# Designing an antibody against a Pseudoalteromonas LprI-domain protein

The target is a lysozyme inhibitor LprI N-terminal domain-containing protein from Pseudoalteromonas.

Target sequence: MMLSIFLIASLSADFHLAGKTSAGLILCENLNNKATLEKIKEYSKLYNELNSYLSSELESNSDLSNRFYSAQVDFINSFENADKDKSLDESLLTTEKCQIHINKANQLIKKFQ

Starting antibody Fv, with its heavy (H:) and light (L:) chains each numbered sequentially: VH: EVQLVQSGAEVKKPGASVKVSCKASGYTSTSYRIYWVRQAPGQGLEWIGEIDPGDGYTNFNEKFKSRATLTVDTSTSTAYLELSSLRSEDTAVYYCARGFNMAYWGQGTLVTVSS VL: DIQMTQSPSSLSASVGDRVTITCKASQNFFLLFAWFQQKPGKAPKGLIRSAFYLESGVPSRFSGSGSGTDFTLTISSLQPEDFATYYCQQKHNRILTFGQGTKVEIK

This is the structural model for those sequences.
Amino acid sequence: MMLSIFLIASLSADFHLAGKTSAGLILCENLNNKATLEKIKEYSKLYNELNSYLSSELESNSDLSNRFYSAQVDFINSFENADKDKSLDESLLTTEKCQIHINKANQLIKKFQ
Amino acid sequence: EVQLVQSGAEVKKPGASVKVSCKASGYTSTSYRIYWVRQAPGQGLEWIGEIDPGDGYTNFNEKFKSRATLTVDTSTSTAYLELSSLRSEDTAVYYCARGFNMAYWGQGTLVTVSS
Amino acid sequence: DIQMTQSPSSLSASVGDRVTITCKASQNFFLLFAWFQQKPGKAPKGLIRSAFYLESGVPSRFSGSGSGTDFTLTISSLQPEDFATYYCQQKHNRILTFGQGTKVEIK
């Protein structure tokens, strides 16, 4: 029972992080003004790859899918609120921050393979 | 209160240029992108381009890339669209919109191109 | 380039009717998929962002859904103020595209 609770909590946290990370990749693809074409393609590729590994659970598990989709929308909404201050916007979508989304996506993909 | 107030209607001849302004108030203008969209009479919405006032980044619909110029004057919080080599099919209402979600729109500027 | 096919181009309906508008996107990027409402002589107004989520102040009779590249706007019980033109929008690879629009008219 305690192990099942911790495994459920860990998986829920992974899907929340996956939701946030996928939203970050799509924002970087469209809004990182300094991204090269190579980087834009990398953001899109990782977004598609991450969603591909999660697709069956997102279709069949309403709790995990709610966790994932809520994290996506919450991240986009926090971006709009942060965009009221340019310094906060730059901190969310810099090349350095977009690299963090890449790294998290690769970690999650490795975990879900 | 967030407002985007655009310049008044314009009548132009083919081959001329037009410059439409979009004055922002009620927010920090360098913190949000400005999107430009037009609508020909009886037609749908067409994206022209976007500008990030913070760093001057611009991005255009390929259709307009050779004729459109987007600028900002941060001292007056005003964005500008300039469209050159006007044709009759450029007759449209031109809108500016603020932010990634395009939640706030200007009132529109009618540009009429006729001989 | 992203191509958006919106249907129908117009429809007639009565107050209280359920109205469904569809939009076929070239890519499944629901996060950057939105619905806008435009009344005659007015600028467009955002209704739904990320395919599913109502903008603040939008009545709950509006809803969005999506499956693959097919996206749907539903008005569960049409009201007099809902007679307008509706546009879908998607952003992908820094290209912003609108659907052709659907004019909803009173029967």

All structures and binding effects here are predictions, not measurements, and may be mistaken.

## The light-chain loops and CDR-H3

The first design changes L:leucine 31 to phenylalanine and L:histidine 92 to methionine, which appears to have little effect on predicted binding. In CDR-L1, L:Leu31 rests against the target's Ala23, Gln72 and Ile76, and the larger ring adds Ile26 and Tyr47. Either side chain at L:92 only grazes Glu29 and Asn30. The extra packing brings no evident benefit, so the starting sequence remains the working design.

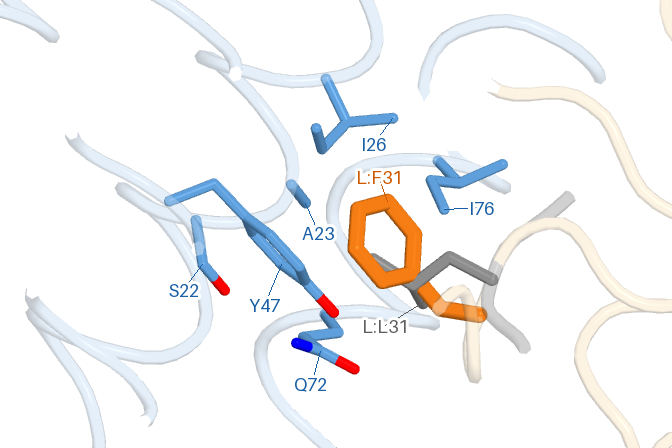
L:Leucine 31 to phenylalanine near Ala23, Ile26, Tyr47, Gln72 and Ile76, with the old side chain gray, the new one orange and the target blue. The close-ups each come from a single predicted structure, whose polar contacts are dashed; the text counts only contacts that most of the models share.

Next come H:asparagine 101 to aspartate and L:tyrosine 53 to threonine. This variant is predicted to bind more favorably than the working design. Oddly, both positions give up contacts, H:101 with the target's Glu80 and L:53 with Val73. The antibody shifts, however, and H:Ser31 and H:Tyr32 form hydrogen bonds with Glu90 and Asn81, respectively. The gain may come from this new seating, though neither substitution can be credited alone. Both carry forward.

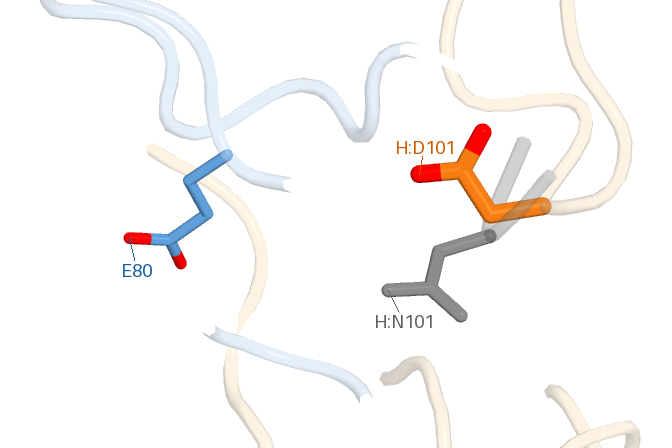
H:Asparagine 101 to aspartate beside the target's Glu80.

For L:phenylalanine 30 to tryptophan with L:arginine 94 to glycine, the computed result is much weaker binding. L:Trp30 gains a hydrogen bond to the target's Gln72 but leaves Tyr69. In CDR-L3, L:Arg94 donates hydrogen bonds to the backbone of Glu29 and Asn32 and lies against Asn30 and Ile40. Glycine keeps only a main-chain bond to Asn30. Losing that network is a plausible cause, and the pair is dropped.

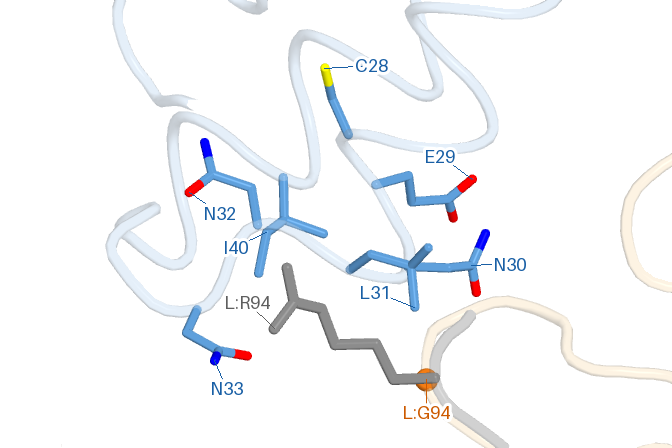
L:Arginine 94 to glycine beside the target's Glu29, Asn30, Asn32 and Ile40.

What H:phenylalanine 100 to lysine, L:asparagine 28 to leucine and L:lysine 91 to glutamine do together is reduce predicted binding. H:Phe100 in CDR-H3 sits among the target's Leu31, Ile76, Leu88 and Glu90, a largely greasy site ill suited to a charge. The pose shifts, and lysine lies against Phe79 and Glu80 instead. L:Leu28 has no lasting contact, while L:Gln91 settles on Asn30. None is kept.

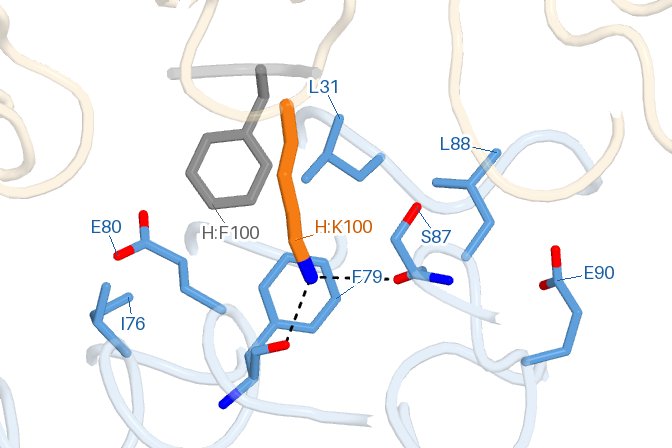
H:Phenylalanine 100 to lysine among the target's Leu31, Ile76, Phe79, Glu80, Leu88 and Glu90.

On its own, L:asparagine 93 to tryptophan appears to leave modelled binding about the same. The main-chain hydrogen bond at L:93 moves from the target's Asn30 to Glu29, and the indole leans on Glu29 and Ser44. There seems to be room for a large ring, but no clear reward, and the working design stands.

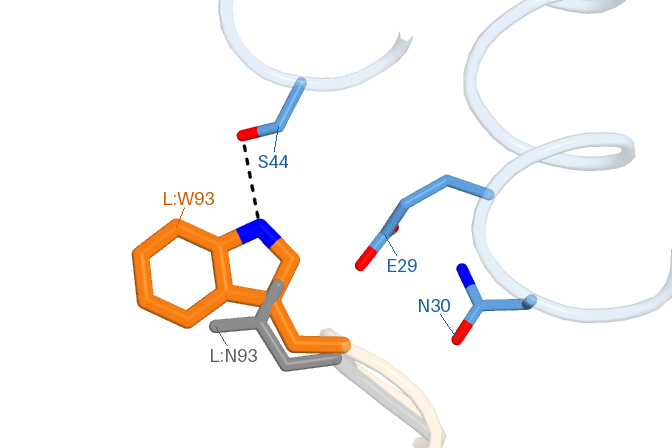
L:Asparagine 93 to tryptophan near the target's Glu29, Asn30 and Ser44.

With H:tyrosine 104 to isoleucine and L:lysine 91 to glutamate, the modelled complex is far less favorable. Isoleucine loses the contact H:Tyr104 makes with the target's Asp85. L:Glu91 finds a hydrogen bond to Asn77, but CDR-H1 loses contacts with Leu88 and Glu90. Either the missing ring or an added negative charge facing an acid-rich surface could be responsible. Both are discarded.

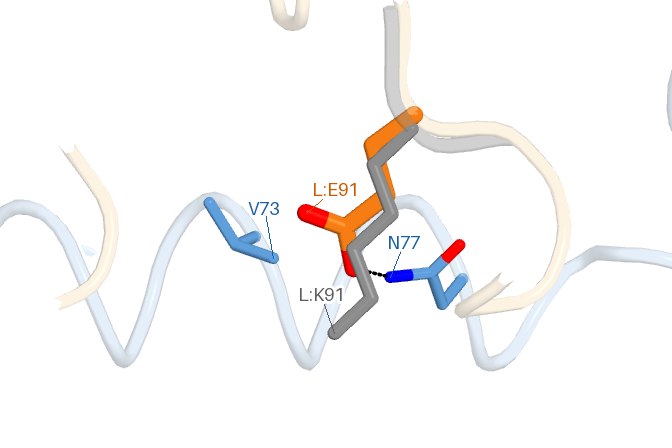
L:Lysine 91 to glutamate near the target's Val73 and Asn77, with the old binder laid onto the new pose.

## CDR-H2, CDR-L1 and CDR-L3

The next design combines H:aspartate 52 to leucine, L:phenylalanine 30 to tryptophan and L:leucine 32 to alanine. Computed binding is much weaker. In CDR-H2, leucine cannot replace the hydrogen bond from H:Asp52 to the target's Asn33. L:Ala32 is too short to cover Ile26, Leu27 and Asn30 as leucine does, and L:Trp30 bonds to Gln72 but leaves Val73. With polar and hydrophobic contacts lost together, the blame cannot be divided. The working design is unchanged.

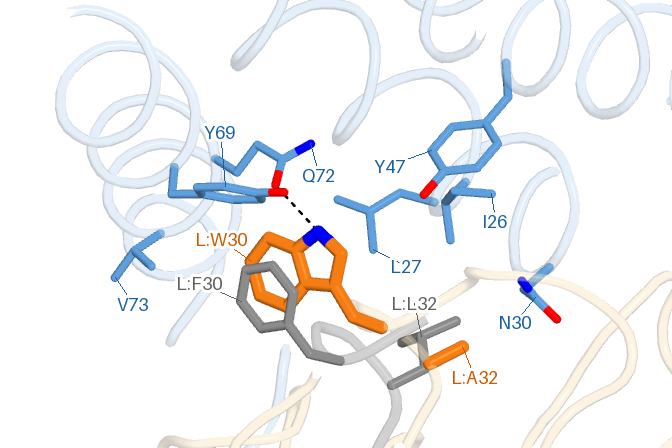
L:Phenylalanine 30 to tryptophan and L:leucine 32 to alanine, with the target's Ile26, Leu27, Asn30, Tyr69, Gln72 and Val73.

Changing L:phenylalanine 29 to asparagine boosts predicted binding. The ring lies against the target's Ile26 and Tyr47, whereas asparagine only brushes Ile26, so local contacts do not explain the gain. Elsewhere, L:Arg94 adds a hydrogen bond to the backbone of Cys28, which hints that a smaller residue lets the neighboring loop settle. L:Asn29 joins the working design.

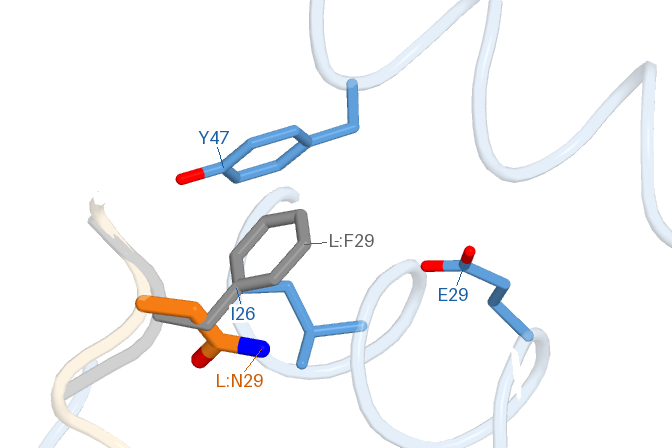
L:Phenylalanine 29 to asparagine near the target's Ile26 and Tyr47.

Pairing L:histidine 92 to tyrosine with L:asparagine 93 to tryptophan appears to make little difference to predicted binding. L:Tyr92 stays at the fringe of the target's Glu29 and Asn30. L:Trp93 keeps the main-chain bond to Asn30, adds one to Glu29 and reaches Ile40 and Lys41. Again, more contact does not mean a better outcome, and the pair is left behind.

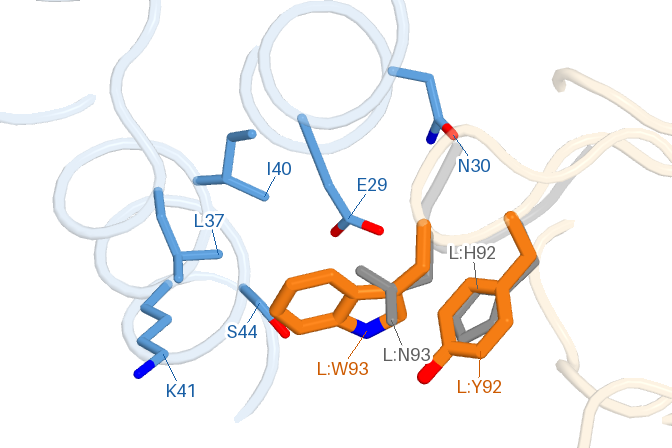
L:Asparagine 93 to tryptophan and L:histidine 92 to tyrosine near the target's Glu29, Asn30, Ile40 and Lys41.

A variant with H:aspartate 52 to serine, L:lysine 91 to leucine and L:asparagine 93 to tryptophan is predicted to bind more favorably than the working design. Serine preserves the hydrogen bond to the target's Asn33 while removing a negative charge near Glu90. L:Leu91 rests on Asn30, which lysine hardly reaches, and L:Trp93 covers Ile40, Lys41 and Ser44. H:Asp101 also now bonds to the backbone of Leu88. Since tryptophan alone made little difference earlier, the other substitutions probably matter, singly or in combination. All three carry forward.

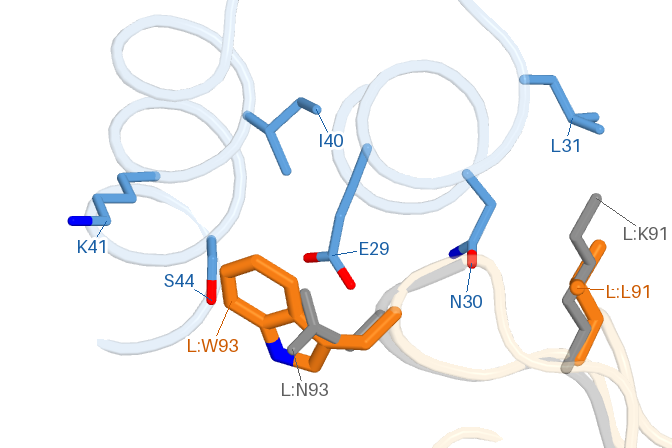
L:Asparagine 93 to tryptophan and L:lysine 91 to leucine near the target's Asn30, Ile40, Lys41 and Ser44.

## Around the target's Asn33 and Glu90

For H:arginine 33 to lysine, H:aspartate 55 to serine and L:arginine 94 to phenylalanine, computed binding is far weaker. H:Arg33 ties two target segments together, hydrogen bonding to Asn33 and the Leu31 backbone while forming a salt bridge with Glu90. Lysine keeps the charge but makes only glancing contact. H:Ser55 trades Asn33 for Glu90, and L:Phe94 packs broadly but loses arginine's hydrogen bonds. Neither charge nor bulk alone seems to replace a guanidinium group, and the design is set aside.

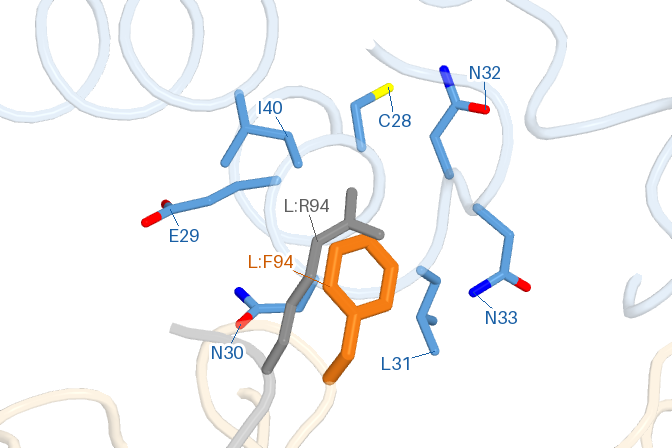
L:Arginine 94 to phenylalanine beside the target's Cys28 through Asn33 and Ile40.

Together, H:phenylalanine 100 to alanine, H:tyrosine 104 to phenylalanine and L:threonine 53 to serine sharply reduce predicted binding. H:Ala100 keeps the target's Leu31 but loses Leu88 and Glu90, and the salt bridge from L:Arg49 to Glu80 also disappears. H:Phe104 still rests on Asp85, and L:53 is marginal either way. The missing ring at H:100 is the likeliest cause, though it is not isolated. None is retained.

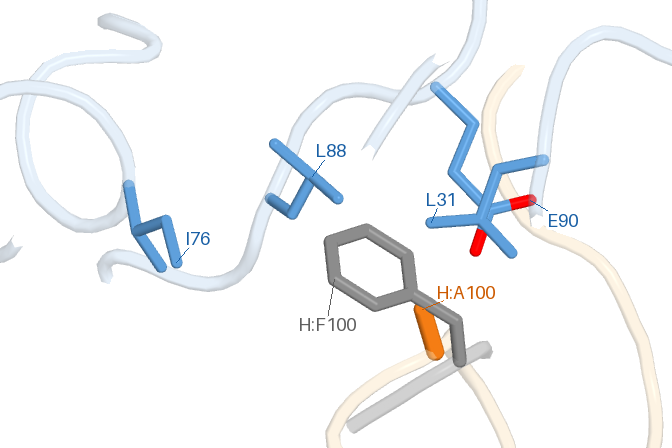
H:Phenylalanine 100 to alanine near the target's Leu31, Leu88 and Glu90.

Changing H:aspartate 55 to asparagine, H:aspartate 101 to serine and L:histidine 92 to serine appears to impair modelled binding. H:Asn55 lets go of the target's Asn33, and H:Ser101 bonds to Glu80 instead of the Leu88 backbone. L:Ser92 gains a main-chain bond to Asn30, but H:Tyr32 loses Asn81 and Asp89. The new bonds apparently fail to make up for the old, so both aspartates and the histidine stay.

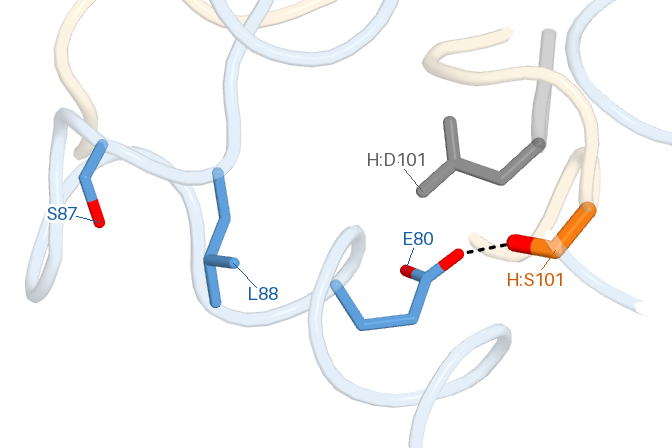
H:Aspartate 101 to serine near the target's Glu80, Ser87 and Leu88.

In simulations, H:arginine 33 to tyrosine, H:serine 52 to aspartate and L:arginine 94 to lysine make predicted binding far less favorable. H:Tyr33 holds the target's Leu31 but gives up the Asn33 bond and the Glu90 salt bridge. H:Asp52 still bonds to Asn33, though it restores a charge to this acidic neighborhood. L:Lys94 keeps Asn30, Asn32 and Ile40 but loses Cys28 and Glu29. The heavy-chain changes may combine to upset the charge balance near Glu90. The working design holds.

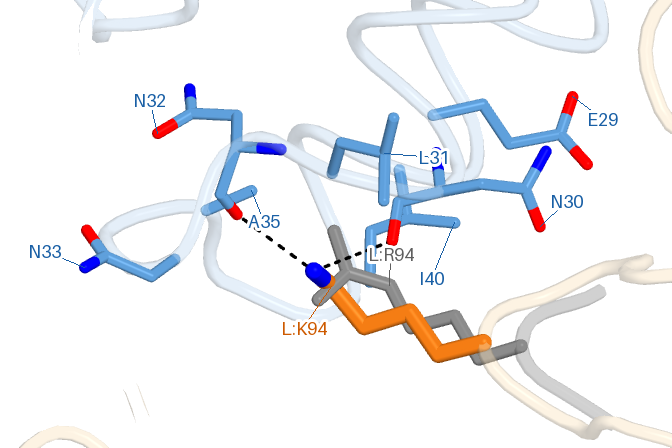
L:Arginine 94 to lysine beside the target's Glu29, Asn30, Asn32 and Ile40.

The computed effect of H:tyrosine 57 to asparagine is weaker binding. The tyrosine ring lies against the target's Asn33. Asparagine offers a hydrogen bond to that residue's backbone instead, but neighboring H:Asp55 loses its own hold on Asn33. The ring may help keep this cluster in place, and it stays.

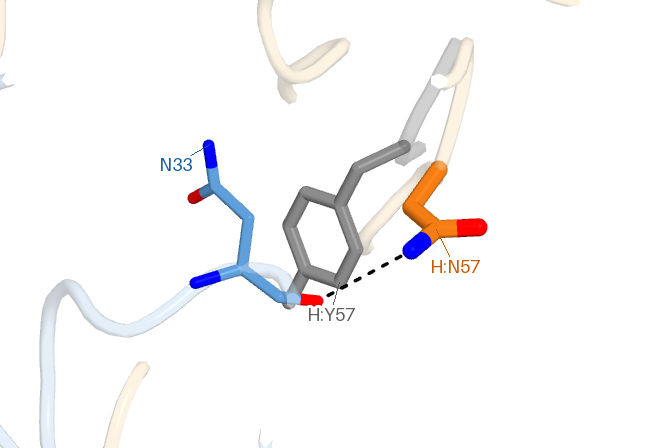
H:Tyrosine 57 to asparagine beside the target's Asn33.

What L:leucine 91 to arginine and L:arginine 94 to lysine do is lower predicted binding. L:Arg91 bonds to the target's Asn30 backbone and touches Leu31, but L:Lys94 now only skims Asn30 and Asn32. H:Phe100 and H:Asp101 also lose their bonds to Glu90 and Leu88. An arginine elsewhere in the loop does not seem to stand in for L:Arg94, and the pair is not adopted.

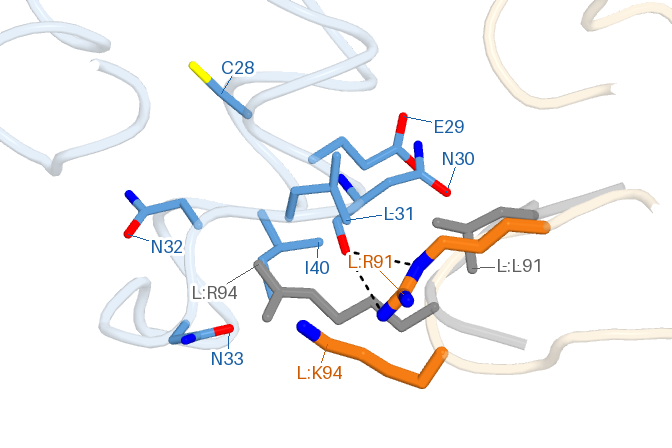
L:Arginine 94 to lysine and L:leucine 91 to arginine beside the target's Cys28 through Asn33 and Ile40.

## What this target wants

The best design carries H:Ser52, H:Asp101, L:Asn29, L:Thr53, L:Leu91 and L:Trp93. It is predicted to bind far better than the start, with a confidently modelled interface.

Final sequence: VH: EVQLVQSGAEVKKPGASVKVSCKASGYTSTSYRIYWVRQAPGQGLEWIGEISPGDGYTNFNEKFKSRATLTVDTSTSTAYLELSSLRSEDTAVYYCARGFDMAYWGQGTLVTVSS VL: DIQMTQSPSSLSASVGDRVTITCKASQNNFLLFAWFQQKPGKAPKGLIRSAFTLESGVPSRFSGSGSGTDFTLTISSLQPEDFATYYCQQLHWRILTFGQGTKVEIK

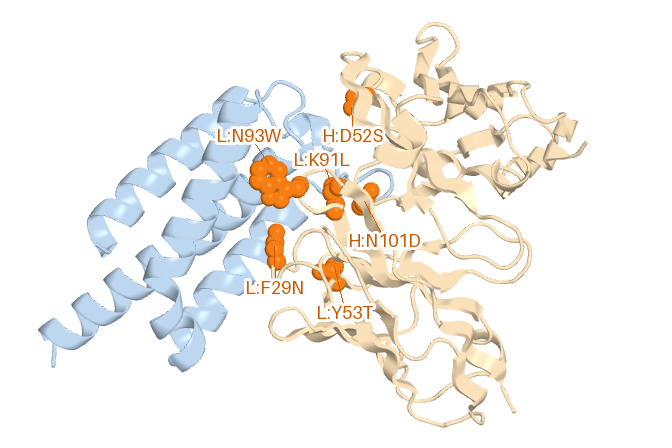
The whole final complex, with the target pale blue, the binder pale orange and the side chains that differ from the start as orange spheres.

The predictions favor arginine at H:33, bridging the target's Leu31, Asn33 and Glu90, and at L:94, bonding to the backbone of Cys28, Glu29 and Asn32. Every design replacing either fares worse, though always alongside other substitutions. Around the target's Asn33, they favor a small, neutral hydrogen-bonding residue at H:52, aspartate at H:55 and a ring at H:57.

The favored packing comes from H:Phe100 against the target's Leu31 and Leu88, H:Tyr104 against Asp85, and L:Phe30, L:Leu31 and L:Leu32 across the helices bearing Ile26 and Val73. H:Tyr32, H:Asp101 and L:Arg49 add polar links to Asn81, Leu88 and Glu80. Asparagine is preferred over phenylalanine at L:29, leucine at L:91 belongs to the best combination, and L:92 and L:93 can accommodate large side chains.

The predictions discourage shrinking or charging H:100, placing charge at L:91, and giving up either arginine's network. Added bulk alone earns little: this target seems to reward keeping its Cys28–Asn33 stretch and its Leu88–Glu90 segment held at the same time.